Fitting a minibinder to phage tail assembly chaperone G

The starting design is an 82-residue helical minibinder that rests mainly by its third helix against its target, phage tail assembly chaperone G from Bacillaceae. All structures and binding outcomes here are computed predictions, not measurements.

The target: MIKLTLRNPETGKNNTYTETFVSSRHLREVVEFGTKTEKGELNEVEQLDEMITIVASAFSSENVTYDSILDGLSSNKLNETLDGIMTQILGGSDEDDESGKQKAEHTKSH

The starting binder: NRRLRRAARLTAEAARRVARRPDDPFVQEVYDLSVRVLGPLQRADAHAGEMSRAERERFRSRQDFLYALIEFLFRLDDEADQ

Predicted structure:
Amino acid sequence: MIKLTLRNPETGKNNTYTETFVSSRHLREVVEFGTKTEKGELNEVEQLDEMITIVASAFSSENVTYDSILDGLSSNKLNETLDGIMTQILGGSDEDDESGKQKAEHTKSH
Amino acid sequence: NRRLRRAARLTAEAARRVARRPDDPFVQEVYDLSVRVLGPLQRADAHAGEMSRAERERFRSRQDFLYALIEFLFRLDDEADQ
Repeated sequence: MIKLTLRNPETGKNNTYTETFVSSRHLREVVEFGTKTEKGELNEVEQLDEMITIVASAFSSENVTYDSILDGLSSNKLNETLDGIMTQILGGSDEDDESGKQKAEHTKSH
Repeated sequence: NRRLRRAARLTAEAARRVARRPDDPFVQEVYDLSVRVLGPLQRADAHAGEMSRAERERFRSRQDFLYALIEFLFRLDDEADQ
């Protein structure tokens, strides 16, 4: 499940969009984005454009678009919001929560 | 630092997979990714006071994404082993 909240610039109200089904196509796109980014194949503008495109396509709502994402997220929250949604896609389907906490209490610094 | 410990654990796991399959390009790519994620995190931990709040939040969100990617790739590798 993925979730995105966008501010409507005309009303100032927030709208929240949820997708319970994220296709394997979108998952593949996120994986490809992550590997290209780490190989240095994308500059920062290219990374941002790919993230916005992936996220917009992952929501079925016509109100989630390239423009509505840019207009509805503050500039200082844009990257972290997009990274967060892609993390949700990689955390998998509905019940897949393989977050960094894992099975072991990762407090090895003890 | 929880993120640093997570990154170290994931890098160690990737290294173990490379040791078992040194000629497998998939595990080598996952290992390379894990090292590229760990290095910047170690440097950011050493220089935490030099980053603005917004810079730290952007850095942390990207790191969390990359850890999720590495964990996903481990799941793919596990399933490929039947």

The binder's F65, A68, L69 and F72 cover a hydrophobic patch that includes target L27, V30, V31, M86 and L90. From the second helix, L33 and R36 meet target E38, and E29 forms a salt bridge with target K39.

Is E29Y+L33E+F65M an improvement over the starting design? No, it is predicted to be a large step backward. Y29 loses the salt bridge, E33 puts a negative charge beside target E38, and M65 misses target V30 and G34, which the ring covered. Any of these could contribute.

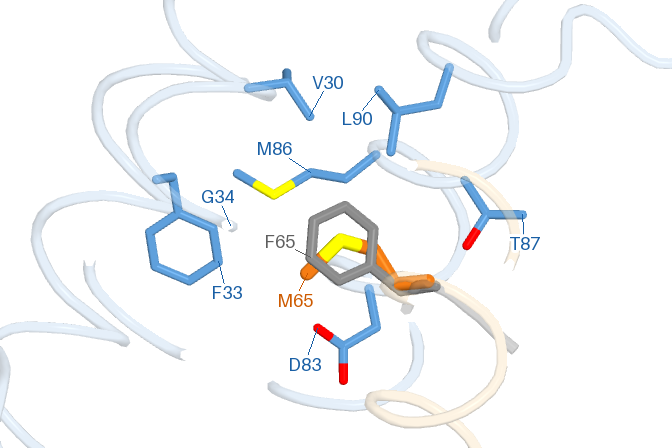
F65M near target V30, F33, M86 and L90, with the old side chain gray, the new one orange and target residues blue. Here and below, any dashes link polar atoms that lie close in one sampled model; the text counts only contacts that most of the models share.

Would you expect R6K+R36V+L66I to loosen the binder's hold? Yes, the modelled hold loosens. Valine cannot replace R36's hydrogen bond to the backbone of target E38, and I66 loses leucine's contact with that same residue. Position 6 has no stable partner either way.

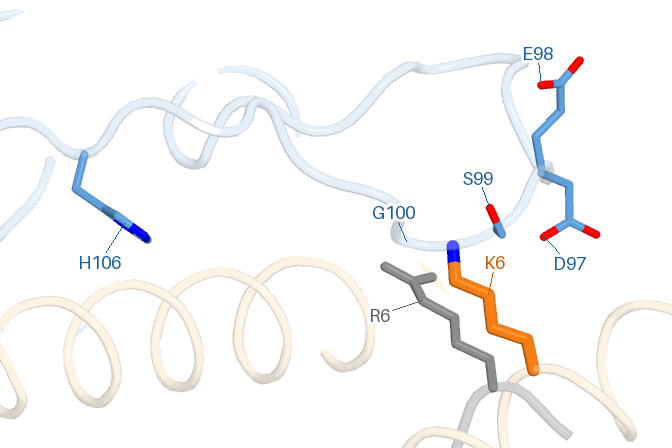
R6K near target D97, E98 and S99.

Is binding better after E55D+E57A+Y67F, or not? Not better; the prediction is about unchanged. A57 gives up a salt bridge to target K77 but also removes a like charge near target E80, so the effects may cancel. Positions 55 and 67 stay off the interface.

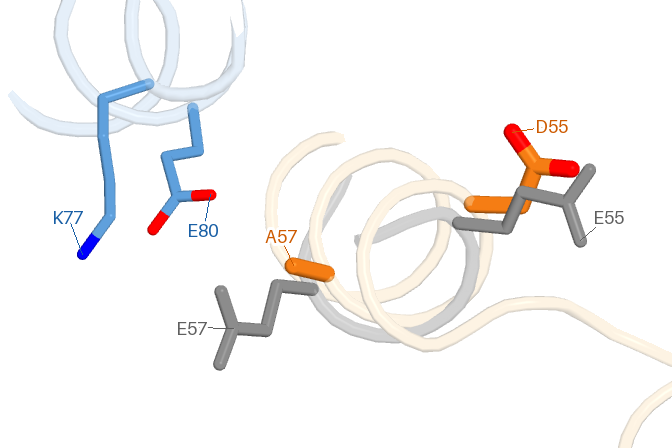
E57A+E55D with target K77 and E80.

Does P25E+V37M+R53E reduce affinity? No, predicted affinity rises, and this variant becomes the current lead. The longer M37 rests against target E38, which valine only grazed, while positions 25 and 53 make no lasting contact. The binder also shifts, bringing its F26 onto target R28 and V31 and costing its R62 a hydrogen bond to target Q47. Closer packing by the second helix may explain the gain, though no single swap can claim it.

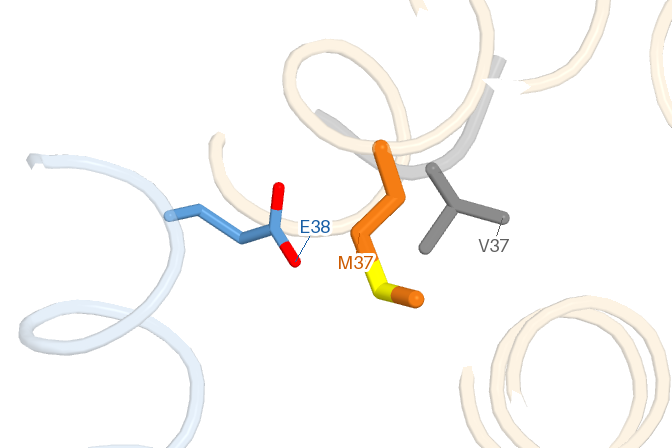
V37M beside target E38, with the old binder laid onto the new pose.

Is F26E an improvement over the current lead? No, predicted binding falls sharply. Glutamate only brushes target R28 and leaves target V31, and binder E29 loses a hydrogen bond to target T35. The ring's broad nonpolar face seems to matter.

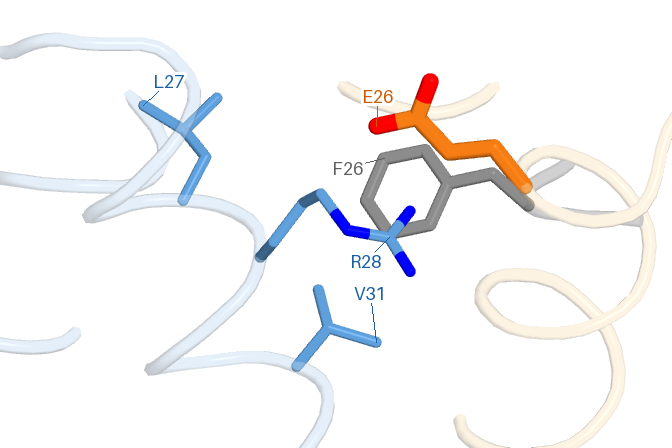
F26E with target L27, R28 and V31.

Would you expect R36Y+M37E+L69Y to loosen the hold? Yes, the predicted hold is far looser. R36 lay along target E38 and K39, and M37 against that same E38, but neither replacement keeps a contact. The binder sits differently, and Y69 trades target L90 for V31, G34 and a hydrogen bond to T35, apparently too little compensation.

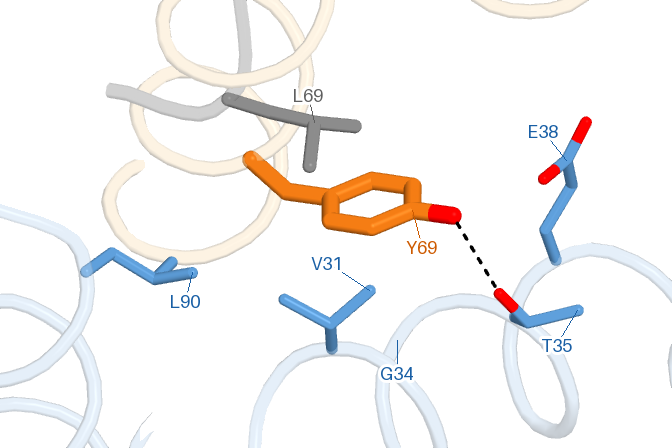
L69Y among target V31, G34, T35 and L90.

Is binding better after V27L, or not? It is predicted to be worse. Neither side chain holds onto the target, so the effect looks indirect: the binder shifts, and its F26 comes away from target R28 and V31. Some polar contacts of the starting design return without making up the loss.

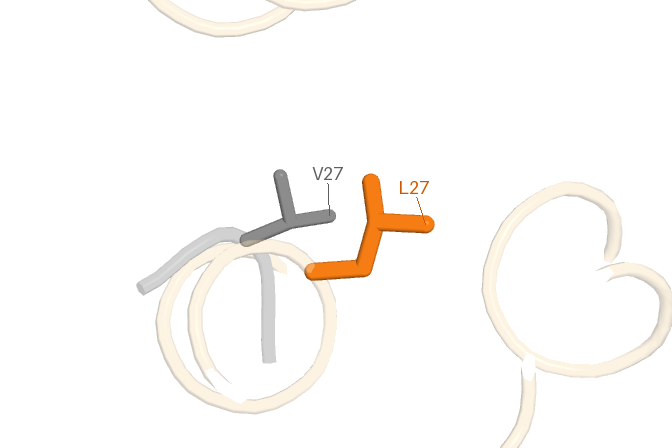
V27L, with the old binder laid onto the new pose and no target residue close enough to draw.

Does E13T+F26D+F65I reduce affinity? Yes, computed affinity drops steeply, and the binder can no longer be placed reliably. Position 13 had no stable contact, so the likelier cause is removing two rings, one from target R28 and V31, the other from target V30, M86 and L90.

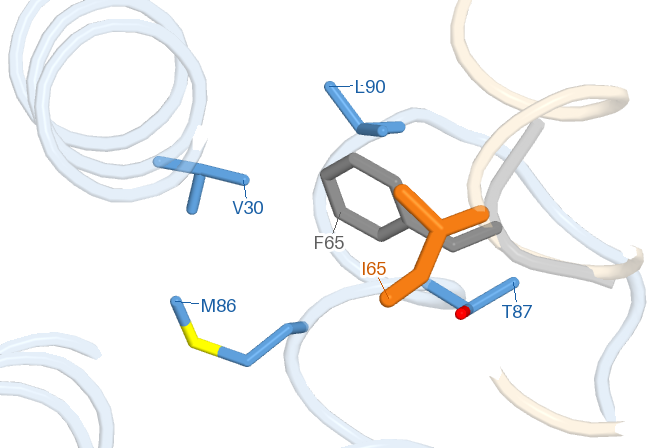
F65I laid onto the earlier pose, near target V30, M86 and L90.

Is R17Y+L33N+M37R an improvement? No, it is a big predicted setback, with no trustworthy bound arrangement. L33 had covered target V31, G34 and E38, while R17 was off the interface. Polar asparagine probably suits that surface poorly, and arginine at 37 does not rescue the variant, despite a charge opposite to target E38.

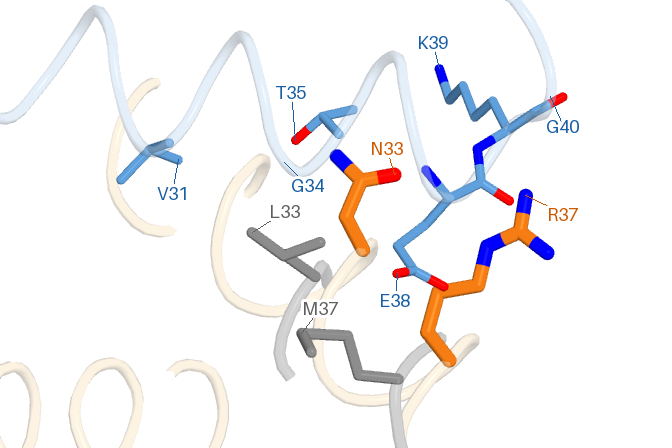
L33N+M37R laid onto the earlier pose, near target V31, G34 and E38.

Would you expect L33T+M37N+L69N to loosen the hold? Yes, the modelled hold weakens greatly, leaving the binder's position uncertain. Hydrophobic side chains that covered target V31, G34, E38 and L90 all turn polar, which probably makes them costlier to bury.

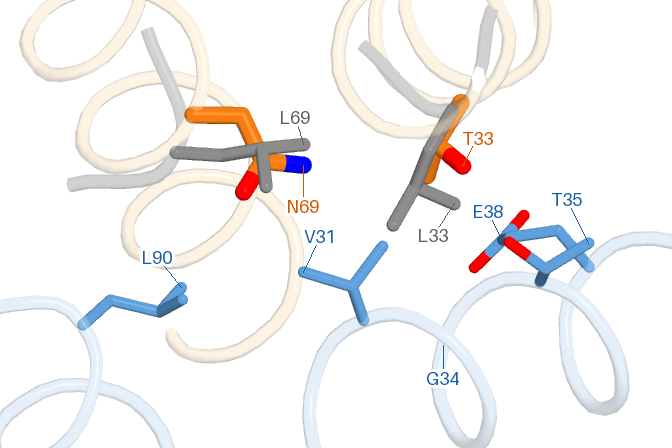
L33T+L69N laid onto the earlier pose, near target V31, G34 and L90.

Is binding better after F26D alone, or not? It is far worse in the prediction. Aspartate forms a salt bridge with target R28, but the packing against target V31 goes, as does binder E29's hydrogen bond. With both acids faring badly here, charge pairing looks a poor substitute for the ring.

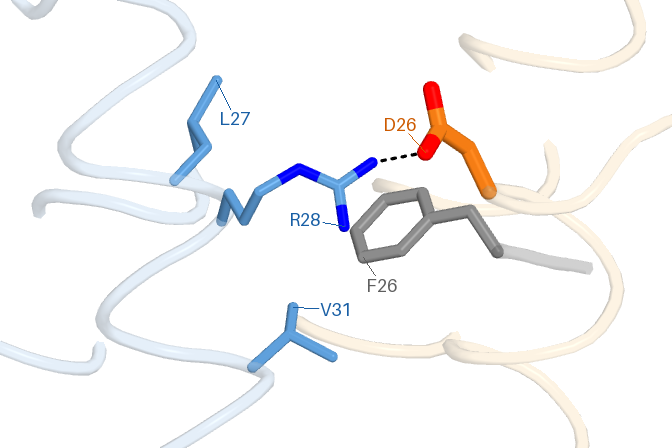
F26D with target L27, R28 and V31.

Does F72L reduce affinity? No, predicted affinity increases, and the swap joins the current lead. Leucine keeps contact with target L27 and lets go of target L90, while binder F26 now reaches L27 too. The smaller side chain may let its neighbors settle more snugly.

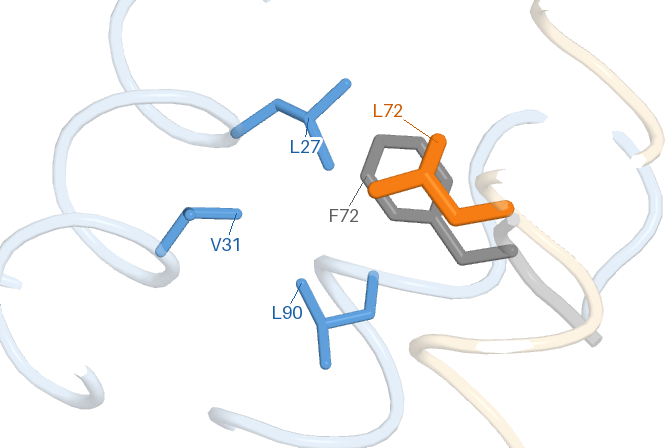
F72L with target L27, V31 and L90.

Is E29K+A68L+L72Q an improvement over the current lead? No, predicted binding is much weaker, and no dependable pose emerges. The swaps reverse a charge near target E32, add bulk at target L90 and make the partner of target L27 polar. Their effects cannot be separated.

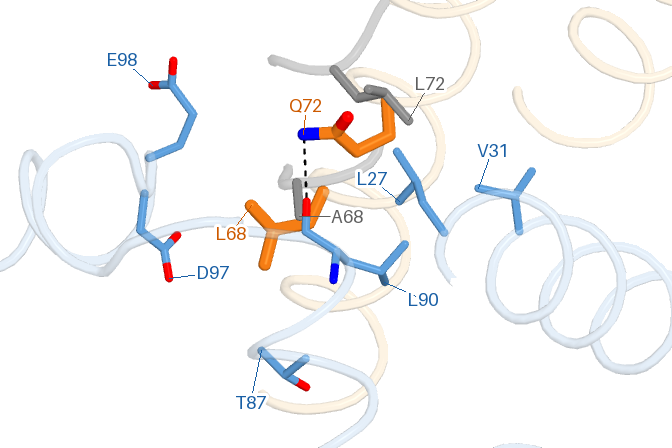
L72Q+A68L near target L27, V31, T87 and L90.

Would you expect E29L to loosen the hold? No, the computed hold is about the same. Leucine still touches target V31, shedding both the hydrogen bond to target T35 and the like charge near target E32. Binder E25 also gains a salt bridge to target R28, so gains and losses may balance.

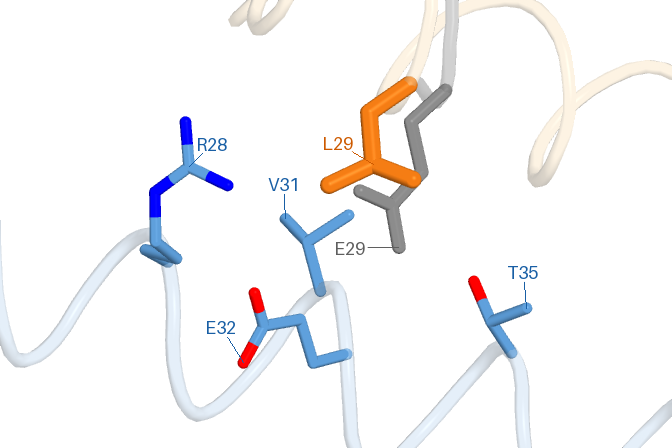
E29L with target R28, V31, E32 and T35.

Is binding better after A68I, or not? It is predicted to be far worse. Isoleucine keeps alanine's contact with target L90 and adds target T87, but the binder shifts. A bulky, branched side chain may wedge apart helices that need to sit close.

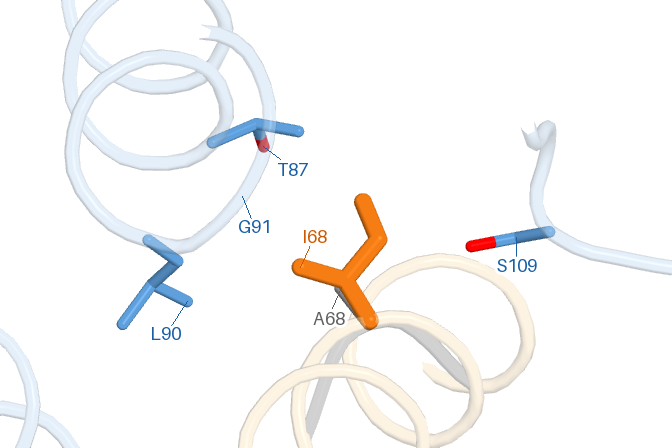
A68I near target T87 and L90, with the old binder laid onto the new pose.

Does S34I+E57R+S61R reduce affinity? No, modelled affinity rises, and all three swaps enter the current lead. Where serine simply touched target D83, R61 forms a salt bridge with it and lies along target E80. R57 and I34 have no stable partners, but the negative charge of binder E57 near E80 is gone. The pose shifts too, bringing binder F65 against target T87. A better charge match with this acidic stretch is a plausible explanation.

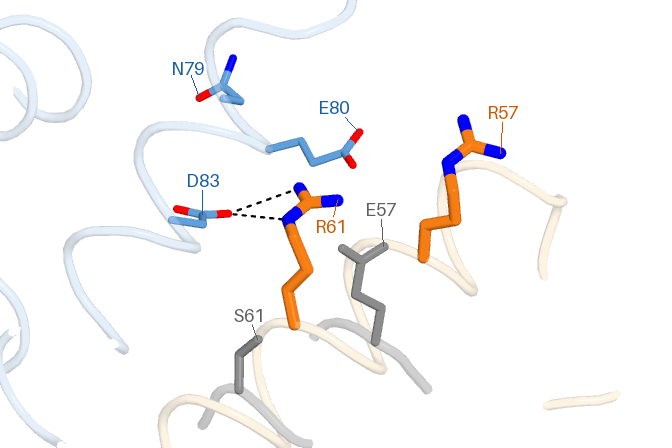
S61R+E57R with target N79, E80 and D83.

Is R36Y+F74Y+R75I an improvement? No, it is a predicted step backward. Y36 keeps target K39 but loses target E38, which may prefer a positive neighbor, and the binder shifts. I75 drops arginine's faint contacts around target G91, while position 74 stays clear of the target.

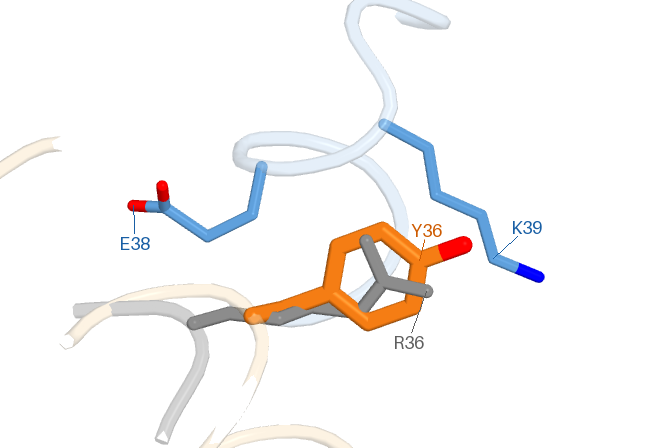
R36Y with target E38 and K39.

Would you expect R20N+L33W+F74W to loosen the hold? Yes, and the predicted loss is large. W33 keeps leucine's contacts and adds target V30, but binder F65 loses that same V30 and binder R61 leaves target E80. Crowding is a possible cause, though positions 20 and 74 could act from outside the interface.

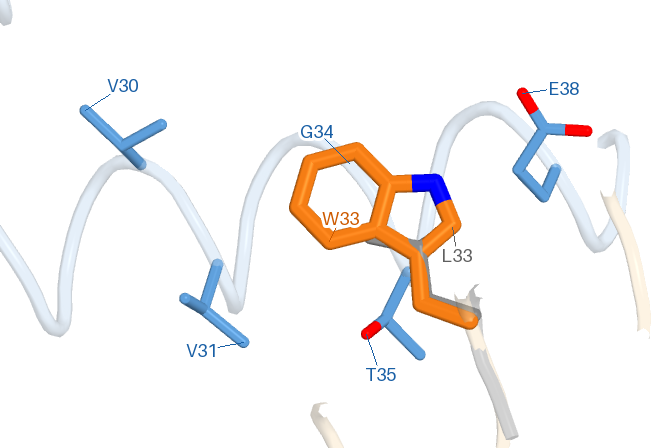
L33W with target V30, V31, G34 and E38.

Is binding better after R20K+R61V+L69G, or not? It is computed to be far worse, with no reliable placement of the binder. Valine cannot form a salt bridge with target D83, and glycine offers target L90 no side chain and may destabilize the binder's helix. Position 20 had no stable contact to lose.

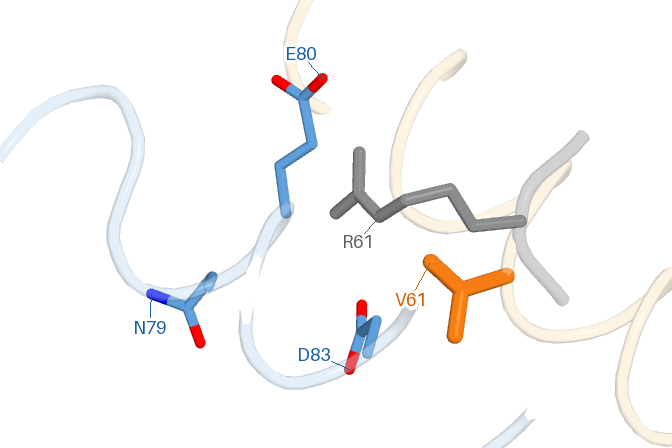
R61V laid onto the earlier pose, near target N79, E80 and D83.

The best design overall carries P25E+S34I+V37M+R53E+E57R+S61R+F72L. It is predicted to bind far better than the start, with a confidently modelled interface.

Its sequence: NRRLRRAARLTAEAARRVARRPDDEFVQEVYDLIVRMLGPLQRADAHAGEMSEAERRRFRRRQDFLYALIELLFRLDDEADQ

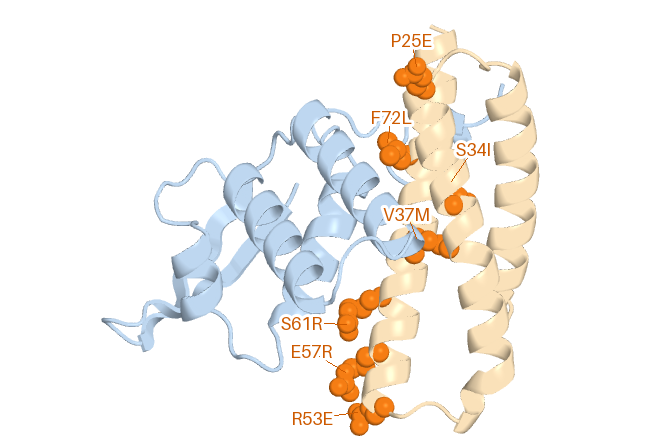
The final complex, with the target pale blue, the binder pale orange and side chains that differ from the start as orange spheres.

Above all, the predictions favor well-fitted hydrophobic cover for target L27, V30, V31, M86 and L90. Binder F26, V30 and L33 supply it from the second helix, and F65, A68, L69 and L72 from the third. Single swaps give the clearest preferences: phenylalanine over an acid at 26, alanine over isoleucine at 68, leucine over phenylalanine at 72, and valine over leucine at 27, just off the interface. Position 29 accepts glutamate or leucine.

Around that core, the predictions favor long side chains, with binder R36, M37 and R62 at target E38, and binder R61 facing target E80 and D83. These choices, like those at 33, 65 and 69, were never isolated and are less certain. The changes to avoid appear to be polar swaps in the hydrophobic core, acids beside the target's acids, and extra bulk at binder positions 33 and 68, even when it adds a contact.